Fitting an antibody to an acidic helical surface

How does an antibody grip a surface rich in carboxylates and amides? Such groups are comfortable in water, so a binder that covers them must offer replacement partners while finding nonpolar patches to lie against. This is the problem posed by a largely helical site on a PCRF domain-containing protein from Chloroflexota.

The target sequence is: MTREVTRLTEQKTRLQTQLAEFEQQYDLASDEFYTRFERGELGDATDFVEWSATYEMIQNLEERLAVLSGEKADEQ

The starting antibody Fv is: VH: QVQLQQSGPELVRPGVSVKISCKGSGYTFTNYAIHWVKQSHAESLEWIGVISPKNGETNYNQKFKDKATMTVDISSSTAYLELARLTSEDSAIYYCARGGVGDSRFSYWGQGTLVTVSS VL: DIVMTQTPKFLLVSAGDKVTITCKASQSILINLTWYQQKPGQSPKLLIYYAQYRYTGVPDRFTGSGYGTDFTFTISTVQAEDLAVYFCQQSESYPSTFGGGTKVEIK

Co-folded model of the target and the binder:
């Protein structure tokens, strides 16, 4: 459990950094990007597919970490 | 355009309760958690807690667990903060704020609701 | 709870000066550190997230750095409109906690 929490936390930090780099590159917050991307308004450029996947992976990791730590509530 | 619009200022007597509203617009309300923050003085911000509109799940700062109750009404896209048994120490500005991805940043804040408890 | 110790509490500076504010966390918060600006009569505004990234529309004179427990926020050439209280916030662990704030005044 402690090793798994450490590993998932490190993975989350890397994904958070990747997310921020997309936001900097495109001058667009991820929540607005994701909304537009899911509506089909932005097309399917490789960067956008990766950005969307990064966004979803962070949410999944947060959910998994909350279960392992006994913390819940802030789902996105 | 994302906006969080809070209810107006409250002037109340000690011992009563107050309920503050925070209406979210310009985004899908159920996709993002709402946080509440107390500002007692210009240099004092305290996190009260977070509520997920999707399922009503909450996490409270233990300091506020017996003082504050957070709820949501999905049909009106509105979050509520109820403060019970008010004292002068509860006089403050109360903000709602929307969390982001990873919930590590509050990029959208309400305008604040001033609560004044007069004796 | 994670205690965020923010220093200094007050700065009186001249326009064009460099401002440096630090936050120290009582335990590691990795990169989960956010900086806010609150001008008089306004709500806080997000300036820096994940310790080092500027939010949309934030001028590049505002920078942040740090990892783990020691974090620094800098205004490279302070301007009159930068008069505000600045706060750090950790969001690694519940309850989320704020630093005690730094009031920056321009003489």
């Amino acid at each position: 459990m402690t090793r798994e929490v450490t590993r998932l936390t490190e993975q989350k930090t890397r994904l958070q950094t990747q997310l921020a780099e997309f936001e900097q590159q495109y001058d667009l917050a991820s929540d607005e990007f994701y909304t537009r991307f899911e509506r089909g308004e932005l097309g399917d450029a490789t960067d956008f597919v990766e950005w969307s996947a990064t966004y979803e992976m962070i949410q999944n990791l947060e959910e998994r970490l909350a279960v392992l730590s006994g913390e819940k509530a802030d789902e996105q | 355009q994302v906006q969080l619009q809070q209810s107006g200022p409250e002037l109340v007597r000690p011992g009563v309760s107050v309920k503050i509203s925070c209406k979210g617009s310009g985004y899908t309300f159920t996709n993002y958690a709402i946080h509440w923050v107390k500002q007692s003085h210009a240099e004092s911000l305290e996190w009260i807690g977070v509520i997920s509109p999707k399922n009503g799940e909450t996490n409270y700062n233990q300091k506020f667990k017996d003082k504050a109750t957070m709820t949501v009404d999905i049909s009106s896209s509105t979050a509520y903060l109820e403060l019970a048994r008010l004292t002068s120490e509860d006089s403050a500005i109360y903000y709602c704020a929307r969390g982001g991805v990873g919930d590590s940043r509050f990029s959208y804040w309400g305008q604040g609701t001033l609560v004044t408890v007069s004796s | 709870d994670i205690v965020m110790t923010q220093t200094p509490k007050f700065l009186l500076v001249s326009a064009g000066d460099k401002v440096t504010i630090t936050c120290k966390a009582s335990q590691s918060i990795l990169i989960n550190l956010t900086w806010y600006q609150q001008k008089p009569g306004q709500s806080p505004k997000l300036l820096i997230y994940y310790a080092q990234y500027r939010y949309t529309g934030v001028p590049d004179r505002f920078t942040g750095s740090g990892y783990g427990t020691d974090f620094t926020f800098t205004i490279s050439t302070v301007q009159a409109e930068d008069l505000a209280v600045y706060f750090c916030q950790q969001s690694e662990s519940y309850p989320s906690t704020f630093g005690g704030g730094t009031k920056v005044e321009i003489k």

HC and LC denote the heavy and light chains, each numbered sequentially. All structures and binding outcomes here come from computation, not from experiment.

At the start, LC CDR-L2 lies along the target helix bearing Gln16, Ala20 and Gln24. In CDR-H3, HC Arg98 and HC Arg105 form salt bridges with target Asp31 and Glu23, respectively. Each round tests a mutation against the parent, the best design so far.

Round 1 tests LC Y50H, which is predicted to weaken binding greatly. In the parent, LC Tyr50 rests against target Gln16 and Ala20. The variant cannot be placed confidently, so its contacts are unknown. Histidine's smaller, more polar ring may cover this stretch of helix less well.

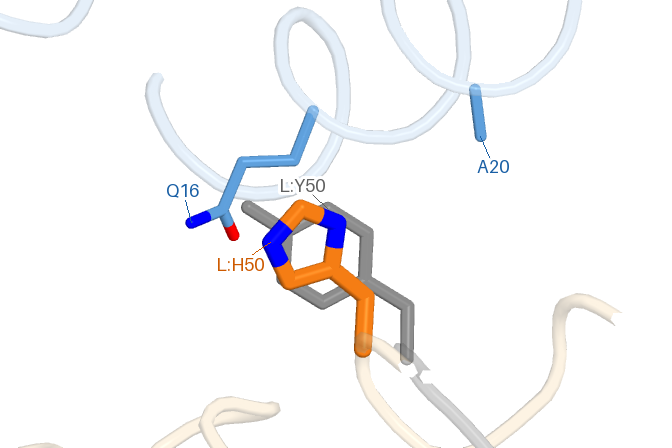
LC Y50H is shown beside target Gln16 and Ala20, with the old side chain gray, the new one orange and target residues blue. Here and below, any dashes link polar atoms that lie close in one sampled model; the text counts only contacts that most of the models share.

With LC Y53T in round 2, predicted binding is sharply reduced. LC Tyr53 lies over target Ala20 and Gln24, whereas the threonine variant finds no reliable pose. Alanine leaves a low spot on a helix that a broad ring can cover, and a short, branched side chain probably cannot reach it.

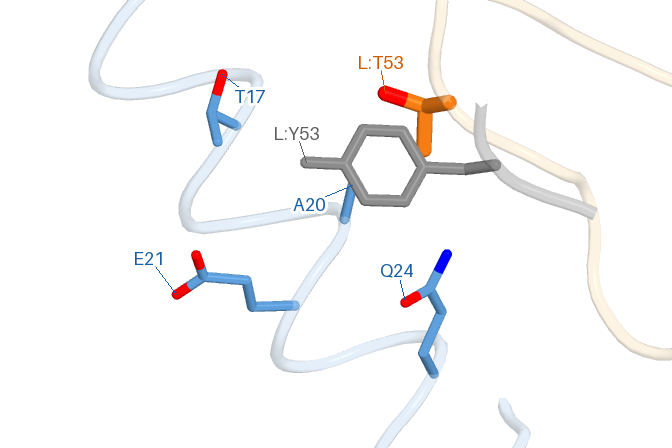
LC Y53T is shown with target Thr17, Ala20, Glu21 and Gln24.

Round 3 brings HC N59S, and predicted binding is essentially unchanged. This CDR-H2 asparagine only grazes target Lys72 and Ala73, and serine makes no lasting contact. A close approach between the like charges of HC Glu57 and target Glu75 also disappears, without evident benefit. The starting design remains the parent.

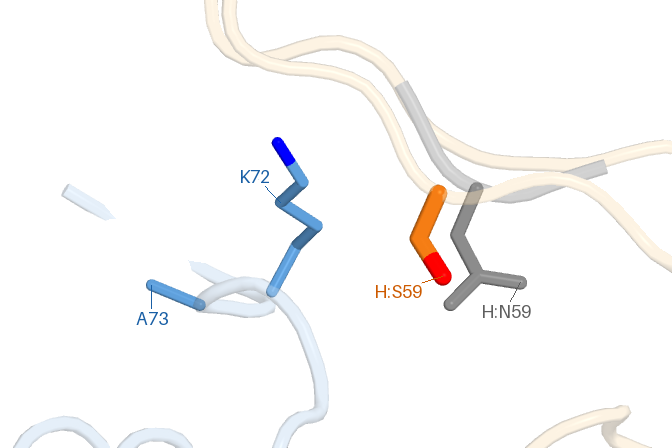
HC N59S is shown near target Lys72 and Ala73.

In round 4, HC D103N is predicted to weaken binding severely. HC Asp103, in CDR-H3, sits against target Asp74, so neutralizing it might be expected to relieve repulsion. Yet the asparagine variant has no dependable pose. The contacts do not explain this, although the aspartate might help shape its own loop.

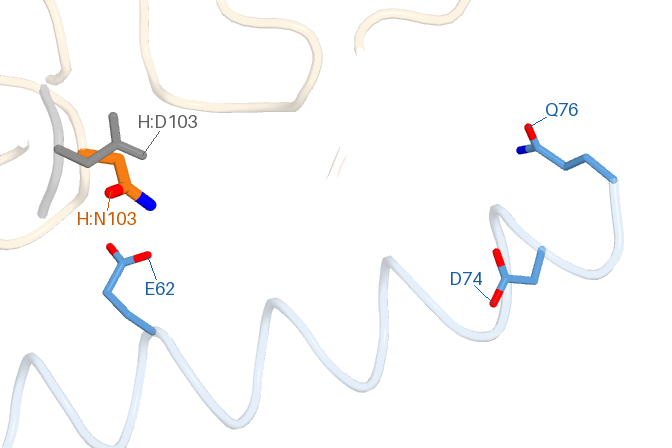
HC D103N is shown with target Glu62, Asp74 and Gln76.

HC V101K, in round 5, is predicted to strengthen binding. Valine at this CDR-H3 position touches target Leu19, Tyr55 and Ile58, and its backbone hydrogen-bonds to Gln76. Lysine instead lies against Tyr34, Tyr55 and Gln59, with a backbone hydrogen bond to Tyr55. Its methylene chain plausibly suits the aromatic rings, while its charge complements an acidic target.

The changes extend further. HC Tyr108 gains a hydrogen bond to target Asp31, LC Tyr55 meets target Ala29, and LC Glu92 forms a salt bridge with target Lys12. Meanwhile, HC Glu57 moves away from target Lys72 and Glu75, and LC Tyr94 loses its hydrogen bond to target Asp74. The benefit may therefore reflect a wider resettling. This variant becomes the parent.

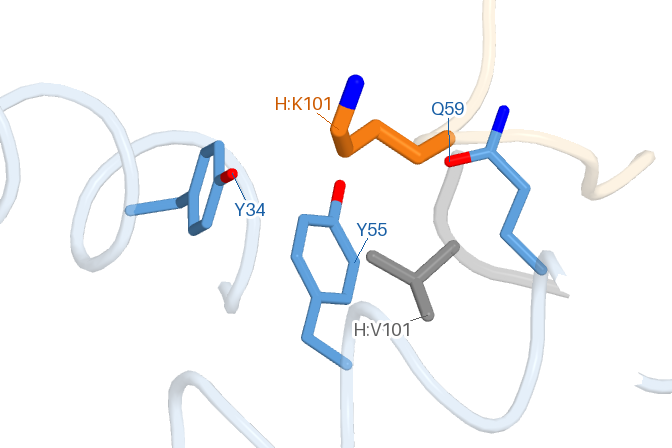
HC V101K is shown with target Tyr34, Tyr55 and Gln59, the old binder laid onto the new pose.

Round 6 tries LC L30R, and predicted binding is greatly reduced. The CDR-L1 leucine contacts target Thr9, but with arginine no trustworthy pose emerges. A small nonpolar contact may be poorly served by a long, charged group, particularly with target Lys12 nearby.

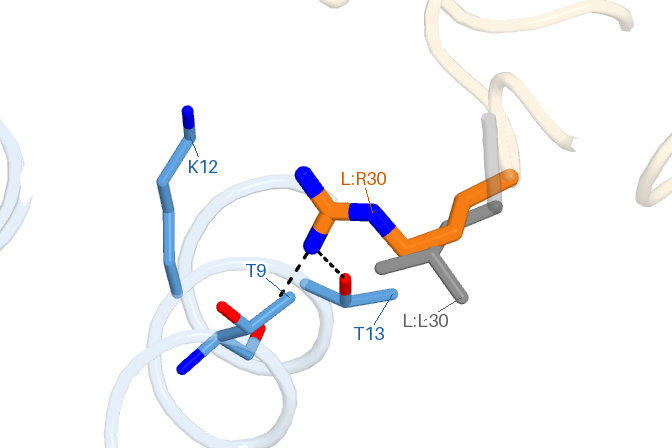
LC L30R is shown with target Thr9, Lys12 and Thr13.

In round 7, HC K101G is predicted to weaken binding. Glycine merely brushes target Tyr55 and Gln59, giving up the Tyr34 contact and the backbone hydrogen bond. HC Glu57 returns to target Lys72, and the LC Glu92 salt bridge is lost. The lysine side chain itself thus seems to contribute.

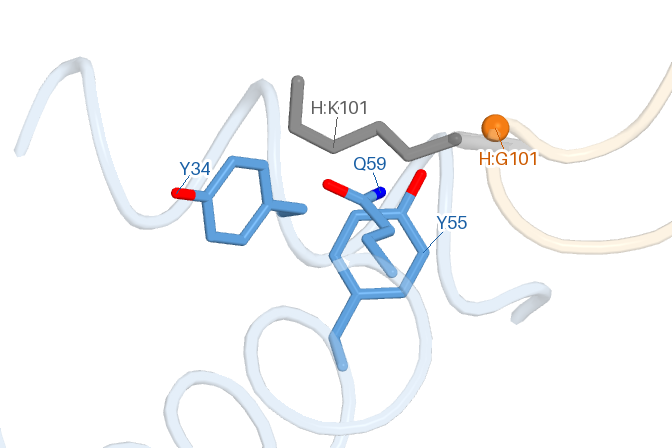
HC K101G is shown with target Tyr34, Tyr55 and Gln59.

Predicted binding is also reduced by HC K101R in round 8. Arginine keeps both the packing and the backbone hydrogen bond with target Tyr55, but loses Tyr34 and Gln59. LC Tyr55 leaves target Ala29, and the LC Glu92 salt bridge breaks. Positive charge alone appears insufficient, perhaps because the flat guanidinium group fits differently from lysine's compact tip.

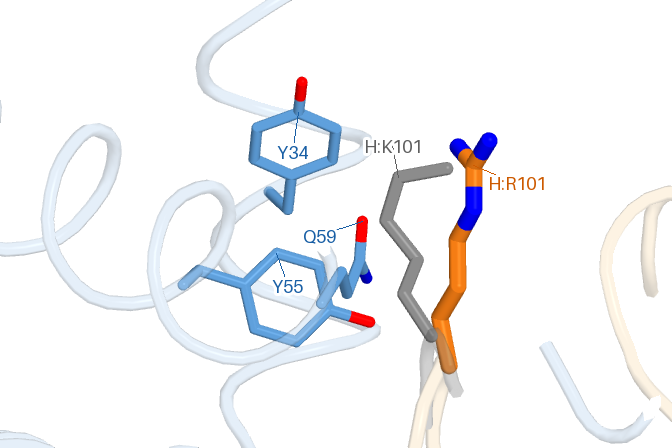
HC K101R is shown with target Tyr34, Tyr55 and Gln59.

Round 9 tests HC K101F, which is predicted to weaken binding substantially. Phenylalanine touches target Tyr55 and Gln59 but lacks the Tyr34 contact and the backbone hydrogen bond. At target Asp31, HC Tyr32 gains a hydrogen bond to the backbone while HC Tyr108 loses its own. A rigid ring apparently cannot follow lysine's path.

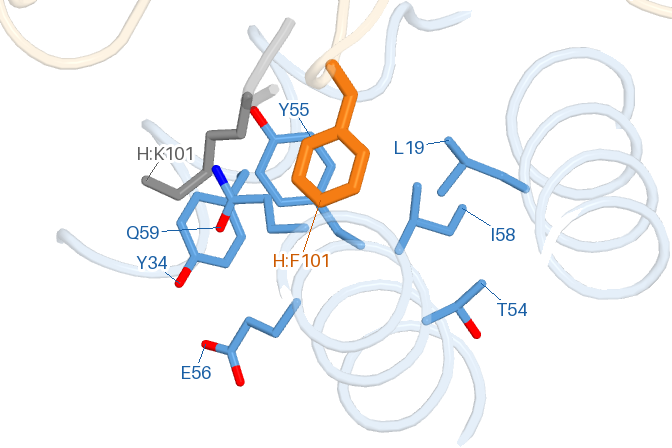
HC K101F is shown among target Leu19, Tyr34, Thr54, Tyr55, Glu56, Ile58 and Gln59.

With HC S107A in round 10, predicted binding is improved. Neither serine nor alanine at this CDR-H3 position holds a contact with the target, and the LC Glu92 salt bridge to target Lys12 is lost, so that pair seems dispensable. The contacts leave the gain unexplained, though an indirect effect on loop shape is possible. The new parent carries HC V101K + S107A.

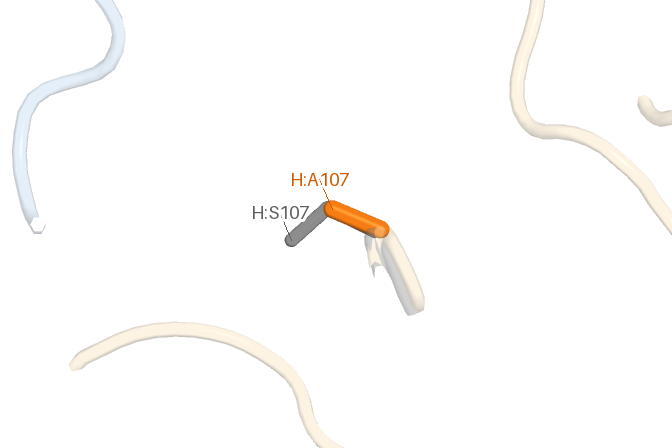
HC S107A is shown with no target residue close enough to be drawn.

In round 11, HC K101W is predicted to weaken binding drastically. Lysine's fit against target Tyr34, Tyr55 and Gln59 gives way to a complex that cannot be modelled with confidence. Together with phenylalanine, this suggests that bulky rings suit the position poorly.

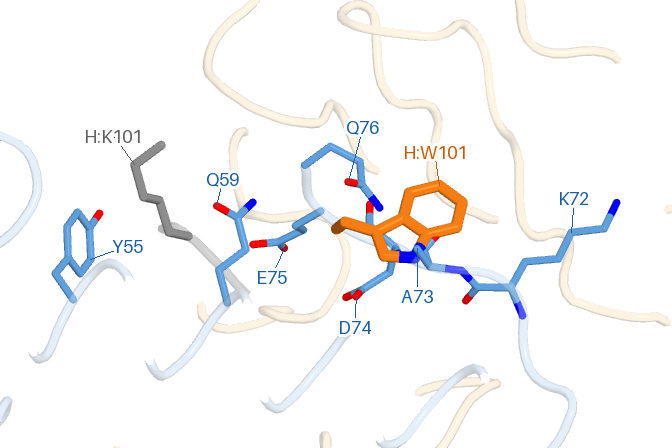
HC K101W, laid onto the earlier design's pose, is shown with target Tyr55, Gln59 and Lys72 through Gln76.

Round 12 introduces HC E57V, and predicted binding is strongly reduced. The CDR-H2 glutamate only skims target Ala73, and valine skims Ala73 and Gln76. Farther away, LC Tyr49 gains packing against target Glu23, but HC Lys101 loses target Tyr34, and HC Tyr108 loses its hydrogen bond and packing with target Asp31. These distant losses may account for the result, though their cause is unclear.

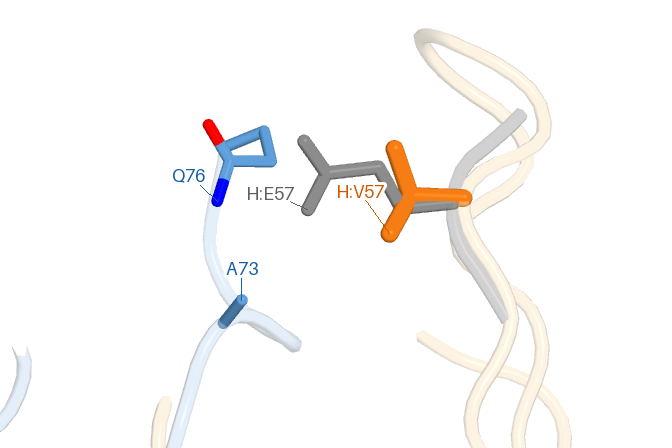
HC E57V is shown with target Ala73 and Gln76, the old binder laid onto the new pose.

LC Y55G, in round 13, is predicted to weaken binding considerably. The tyrosine covers target Ala29, which glycine cannot reach, and neighboring LC Thr56 loses its hydrogen bond to target Asp27. The ring probably both supplies contact and steadies this end of CDR-L2.

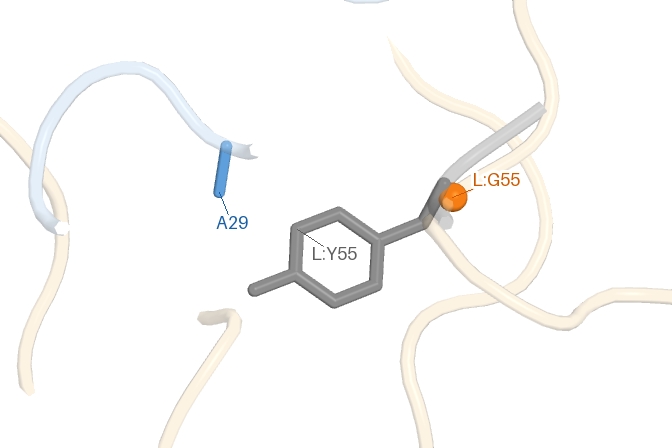
LC Y55G is shown beside target Ala29.

For LC Y53L in round 14, predicted binding is much reduced. The tyrosine's contacts with target Ala20 and Gln24 again give way to an uncertain pose. Since neither threonine nor leucine substitutes, the position seems to need tyrosine's flat ring, reach or hydroxyl, beyond simple hydrophobicity.

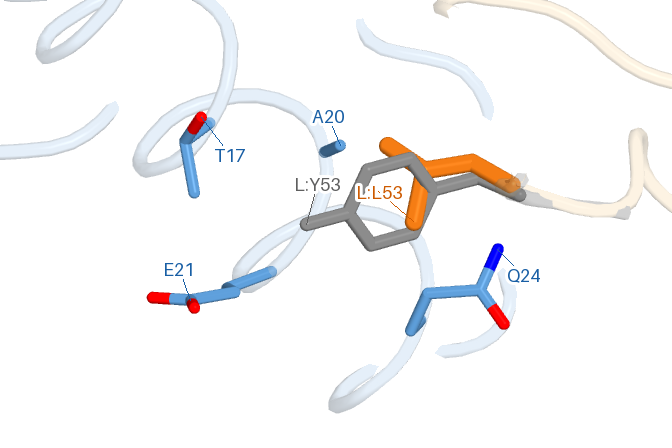
LC Y53L, laid onto the earlier design's pose, is shown with target Thr17, Ala20, Glu21 and Gln24.

Round 15 tests HC R98Q, which is predicted to weaken binding heavily. The arginine's salt bridge to target Asp31 vanishes, and the shorter, neutral glutamine finds no stable partner. The pose shifts, separating HC Tyr108 from target Asp31 and HC Lys101 from target Tyr34. The salt bridge likely anchors the surrounding contacts.

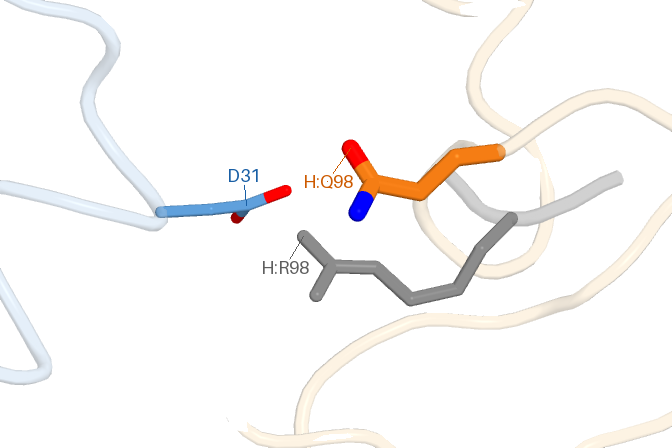
HC R98Q is shown with target Asp31.

The best design overall is HC V101K + S107A, with predicted binding greatly improved over the start and a moderately confident modelled interface.

Its sequence is: VH: QVQLQQSGPELVRPGVSVKISCKGSGYTFTNYAIHWVKQSHAESLEWIGVISPKNGETNYNQKFKDKATMTVDISSSTAYLELARLTSEDSAIYYCARGGKGDSRFAYWGQGTLVTVSS VL: DIVMTQTPKFLLVSAGDKVTITCKASQSILINLTWYQQKPGQSPKLLIYYAQYRYTGVPDRFTGSGYGTDFTFTISTVQAEDLAVYFCQQSESYPSTFGGGTKVEIK

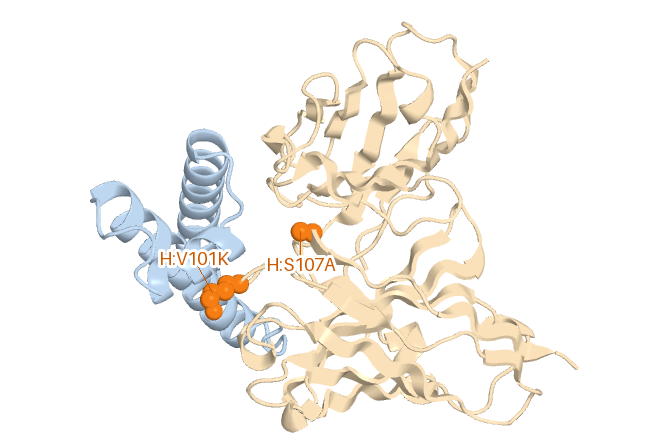
The final complex is shown with the target pale blue, the binder pale orange and the side chains that differ from the start as orange spheres.

For this target, the predictions favor tyrosines at LC 50, 53 and 55, covering target Gln16, Ala20, Gln24 and Ala29. They favor arginine at HC 98, joined at target Asp31 by HC Tyr32 and Tyr108, and a slender, flexible lysine at HC 101 against target Tyr34, Tyr55 and Gln59. Alanine is preferred to serine at HC 107. The HC Arg105 salt bridge to target Glu23 and the LC Tyr49 hydrogen bonds to target Glu23 and Gln24 are also present, though untested.

The predictions argue against shrinking the CDR-L2 tyrosines, putting bulky rings at HC 101, placing arginine at LC 30, or neutralizing HC Arg98. They also favor keeping HC Glu57 and Asp103, even though removing acids from a binder facing an acidic target looks chemically reasonable.